# Side-chain replacements in an antibody Fv against a YabP/YqfC protein

The target is a YabP/YqfC family sporulation protein from unclassified Oscillospiraceae, possibly a single domain of it: MKHKISDSLRLPSDLTRGDMLVSVTGRHEIFVENYKGIIEYTDCRIMLSGKSGSVLLLGKGLSVVYYTGDEMKVEGTLDNICFLE

The starting heavy and light chains, each numbered sequentially: VH: EVQLVQSGAEVKKPGESLNISCKASGYSFTKYLIAWVRQLPGKGLEWMGIISPRRSRTRYSPSFQGQVTISADKSISTAYLQWRSLKASDSAVYYCARIEIVDKSLDLWGRGTLVTVSS VL: QSVLTQPPSVSGAPGQRVTISCAGSSSNDFESNDVYWYQQLPGTAPKLLIYGNDKRPSGVPDRFSGSKSGTSASLAITGLQAEDEADYYCQSLYSKGGITDVFGTGTKVTVL

All structures and effects on binding described here come from a prediction model, not from laboratory measurement.

Step 1. Checked in silico, heavy I101W and K104F with light Y94T look like a large downgrade. In the baseline, heavy I101 rests against target Y41, while heavy K104 hydrogen-bonds to target Y35 and the G69 backbone. Phenylalanine cannot make those bonds, and tryptophan needs more room. The variant cannot be placed reliably, however, so no single replacement can be blamed.

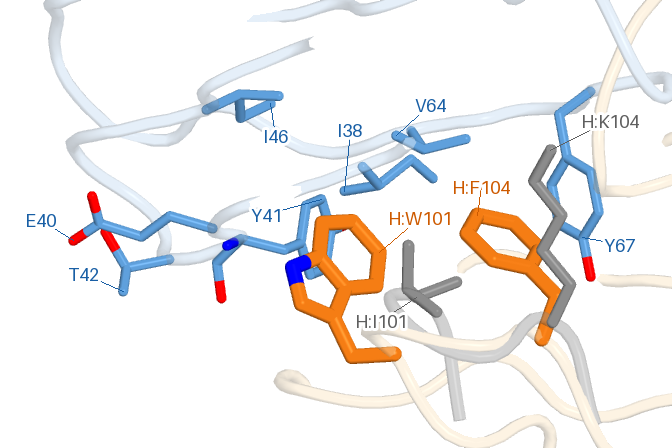
Heavy K104F and I101W overlaid on the earlier pose near target I38, Y41 and Y67, with old side chains gray, new ones orange and target residues blue. The close-ups each come from a single predicted structure, whose polar contacts are dashed; the description keeps to bonds found in a majority of the models.

Step 2. According to the prediction, heavy S52I makes the binder worse at holding the target. This CDR-H2 serine hydrogen-bonds to target S63 and lies against V65. The variant's placement is uncertain, but a branched hydrocarbon probably suits this spot less than a small hydroxyl does.

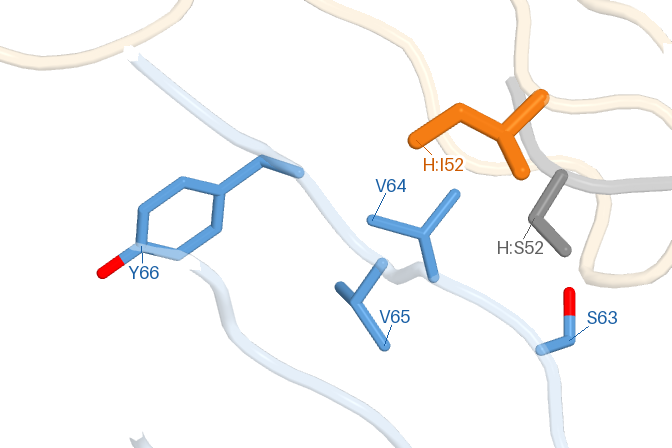
Heavy S52I beside target S63, V64, V65 and Y66.

Step 3. With heavy I99V, modelled binding rises. The shorter CDR-H3 side chain still meets target Y67. The hydrogen bond to target S63 passes from heavy S52 to heavy R55, and heavy R54 loses some packing. These shifts do not clearly explain the gain. The variant becomes the baseline.

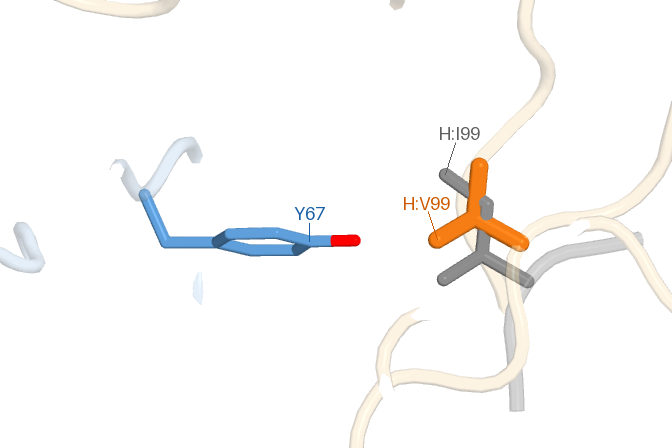
Heavy I99V beside target Y67.

Step 4. In silico, light N33Y looks like a downgrade. The CDR-L1 asparagine only grazes target G69 and D70. A large ring may fit poorly beside them, though the modelled complex is too uncertain to show it.

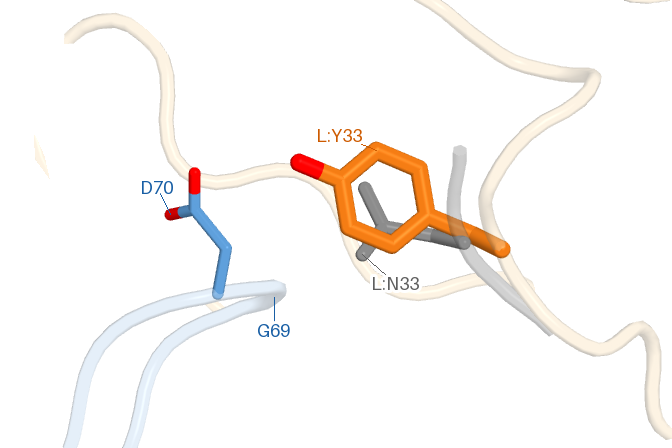
Light N33Y near target G69 and D70.

Step 5. The prediction is that heavy K104L with light S32K and N33Y leaves the binder far worse at holding the target. Leucine cannot keep the lysine's hydrogen bond to target Y35, light S32 has no lasting contact to lose, and light N33Y is already unfavorable alone. No dependable structure emerges to separate their effects.

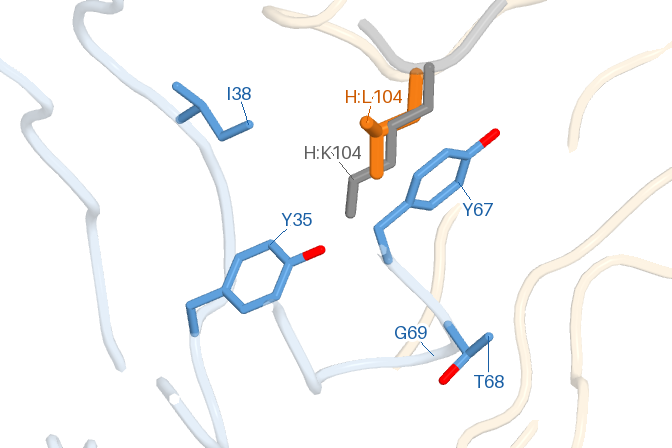
Heavy K104L among target Y35, I38 and Y67.

Step 6. With heavy R57H and K104L plus light T100S, binding drops sharply, per the model. Heavy R57 lies across target V65 and forms a salt bridge with E75, which a shorter, mostly neutral histidine is unlikely to preserve. Heavy K104's bonding group also goes, while light T100 has no consistent contact. With the binding mode unresolved, these causes remain conjecture.

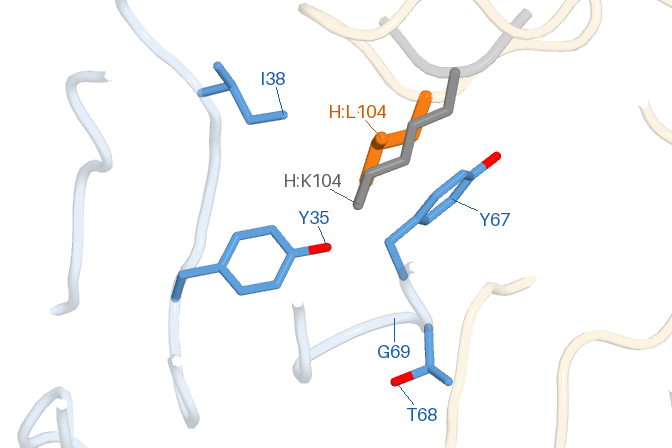
Heavy K104L near target Y35, Y67 and G69.

Step 7. Checked computationally, heavy V99I with light T100S and D101A looks like an upgrade. The restored heavy I99 still touches target Y67. In CDR-L3, light S100 now lies against Y67 and hydrogen-bonds to its backbone, as light L93 loses contact with that residue. Light A101 stays clear of the target. The new bond may help, but the credit belongs to the set, and all three enter the baseline.

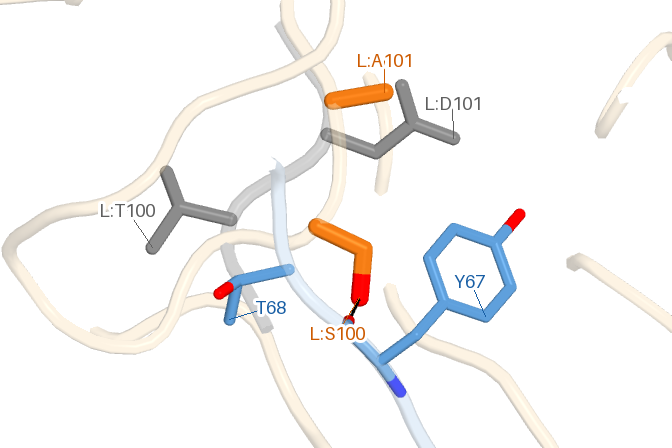
Light T100S and D101A near target Y67 and T68.

Step 8. According to the prediction, heavy S52I, R54M and R57F together greatly weaken the hold on the target. In the baseline these CDR-H2 residues cover target G61, S63, V65 and E75. Making all three hydrophobic removes the charge that pairs with E75 and repeats the unfavorable heavy S52I. The model finds no convincing arrangement to compare.

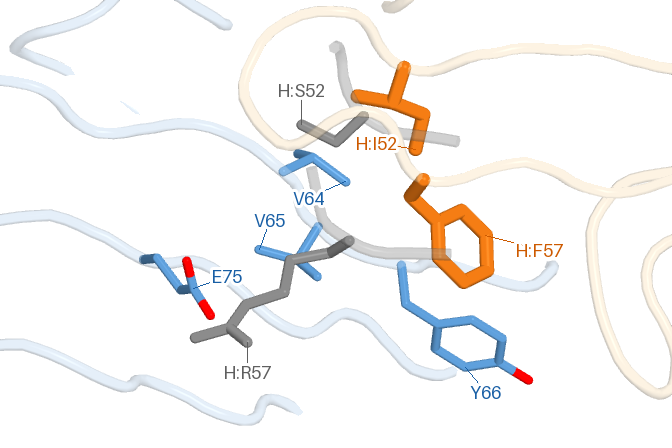
Heavy S52I and R57F near target V65, Y66 and E75.

Step 9. With heavy E100A and light I99E, computed binding rises. Heavy position 100 has no regular contact before or after, and light E99 only brushes target Y67 and T68. Elsewhere, the light S95 backbone gains hydrogen bonds to target T68 and the D70 backbone, and heavy L33 reaches target V64. Heavy R55 loses its bond to target S63, and heavy V102 eases off target I38. The benefit seems indirect, perhaps a better seating of CDR-L3. Both replacements carry forward.

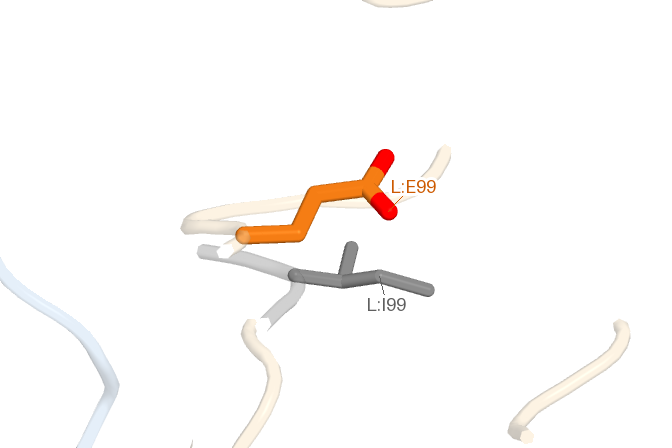
Light I99E, with no target residue close enough to be drawn.

Step 10. In silico, light Y94S looks like a downgrade. Serine keeps the tyrosine's backbone-to-backbone hydrogen bond with target G69. Despite some new bonds elsewhere, heavy L33, I50 and R59 lose contacts with target V64, Y67 and Y66, respectively, and light D29 comes near the like-charged target D70. The ring may help position the binder as a whole.

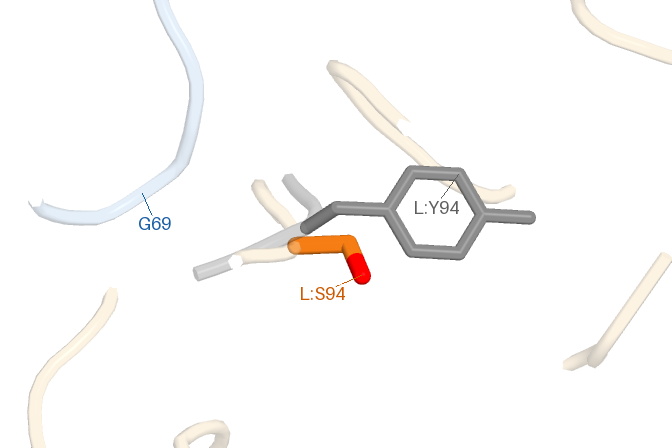
Light Y94S beside target G69.

Step 11. Heavy K104L alone is predicted to make the binder worse at holding the target. Leucine stays against target Y67 and reaches I38, but gives up both packing and hydrogen bonding with Y35. Light S95 also loses its backbone bonds, and light K96 its salt bridge to target D70. This site appears to favor lysine's combination of a long hydrocarbon stem and a polar tip.

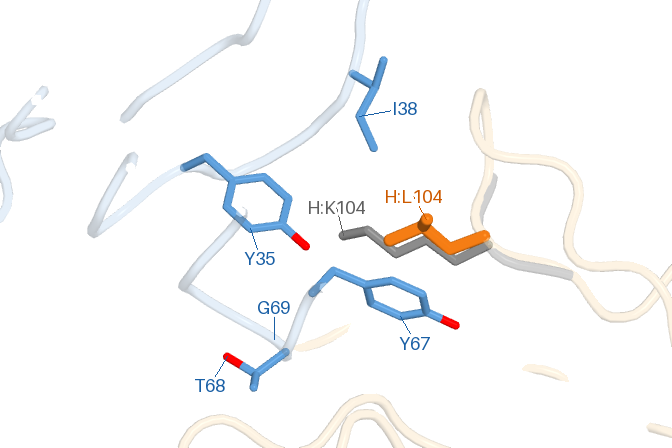
Heavy K104L between target Y35, I38 and Y67.

Step 12. With heavy V102Y and light S95R, binding falls steeply, per the model. Where valine hardly reaches the target, heavy Y102 lies against target I38, E40 and Y41 and bonds to the Y41 backbone. Light R95, however, lacks the backbone bonds to target T68 and D70, and the light K96 salt bridge to D70 disappears. The CDR-L3 losses plausibly outweigh the added contact, although neither replacement is tested alone.

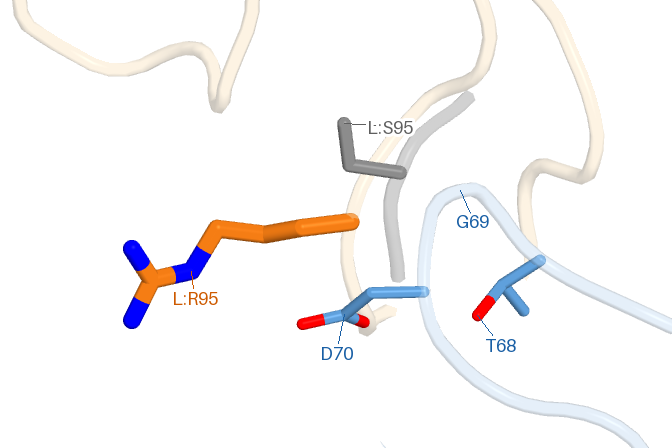
Light S95R near target T68, G69 and D70.

Step 13. Checked in silico, light Y94L looks like a downgrade. The backbone bond to target G69 survives, and heavy V102 regains target I38, but light S95 loses its backbone bonds and heavy L33 leaves target V64. Since neither serine nor leucine matches tyrosine, the ring's shape may matter more than polarity or hydrophobicity alone.

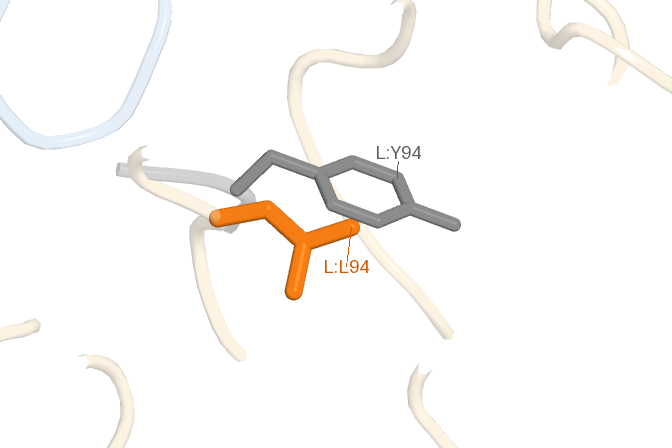
Light Y94L, with no target residue within drawing range.

Step 14. According to the prediction, light P57A, G97P and S100T loosen the hold on the target. Light position 57, in CDR-L2, stays away from the interface, and light T100 keeps the serine's contacts with target Y67. Light P97 lacks the glycine's faint contact with target T68 and E71, while light S95 and heavy R59 lose bonds to target T68 and Y66. A rigid proline could distort CDR-L3, but its effect is not isolated.

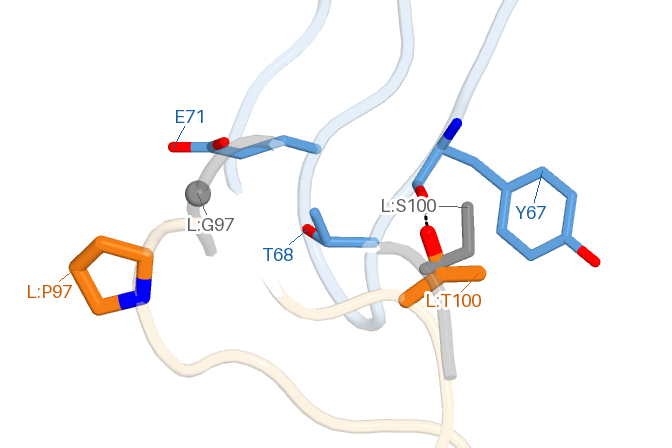
Light S100T and G97P near target Y67, T68 and E71.

Step 15. With heavy R55Y, predicted binding rises. Tyrosine keeps the arginine's hydrogen bond to the target G61 backbone and its contact with E75, while trading V65 for S63 and G76. Heavy S52 now bonds to target S63 and the V64 backbone, and heavy R54 settles against S63. A flat ring that can still hydrogen-bond seems to seat CDR-H2 better. This becomes the baseline.

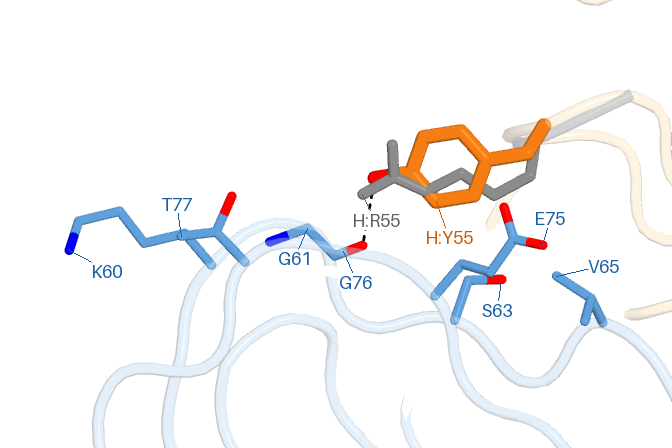
Heavy R55Y among target G61, S63, V65, E75 and G76.

Step 16. In silico, heavy R54A and K104L with light N33Y look like a major downgrade. Alanine removes most of a side chain that covers target G61 and S63, and the other two replacements each fare worse alone on earlier baselines. The variant has no trustworthy placement, so the alanine's share is unknown.

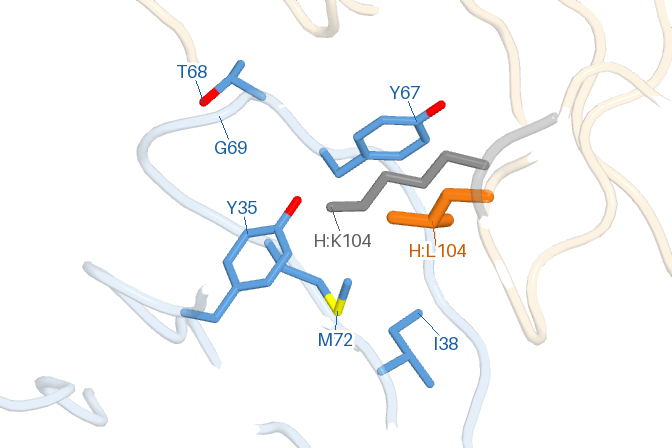
Heavy K104L near target Y35, I38, Y67 and M72.

The best design is that of step 15, carrying heavy R55Y and E100A with light I99E, T100S and D101A. It is predicted to bind far better than the start, and its interface is modelled with confidence.

Its sequence: VH: EVQLVQSGAEVKKPGESLNISCKASGYSFTKYLIAWVRQLPGKGLEWMGIISPRYSRTRYSPSFQGQVTISADKSISTAYLQWRSLKASDSAVYYCARIAIVDKSLDLWGRGTLVTVSS VL: QSVLTQPPSVSGAPGQRVTISCAGSSSNDFESNDVYWYQQLPGTAPKLLIYGNDKRPSGVPDRFSGSKSGTSASLAITGLQAEDEADYYCQSLYSKGGESAVFGTGTKVTVL

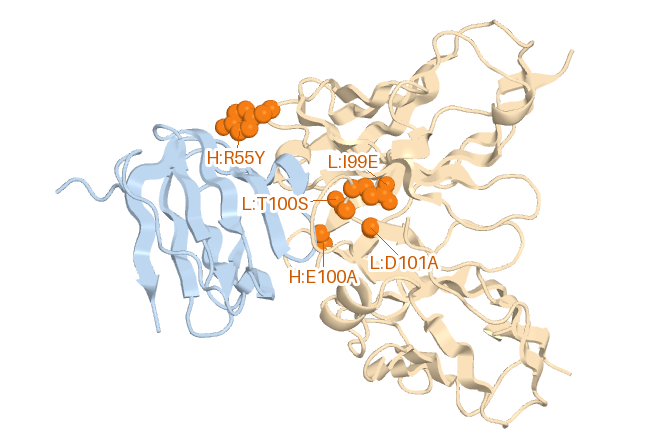
The final complex, with the target pale blue, the binder pale orange and side chains that differ from the start as orange spheres.

For this target, the predictions favor a hydrophobic surround for the strand bearing Y66 and Y67, supplied by heavy L33, I50, I99 and I101, with isoleucine or valine workable at heavy 99. Along target G61 to V65, they favor a small hydroxyl at heavy 52 and tyrosine at heavy 55. The best design also keeps heavy R54 there, pairs heavy R57 with target E75, and has heavy K104 bonding to target Y35.

At target Y67 to E71, the predictions favor a CDR-L3 that bonds through the backbones of light Y94 and S95, with serine or threonine at light 100 reaching the Y67 backbone and light K96 meeting the acidic D70 and E71. They disfavor exchanging heavy S52 or K104 for purely hydrophobic residues, placing tyrosine at light 33, removing the ring at light 94, and adding contact elsewhere at the cost of those CDR-L3 bonds.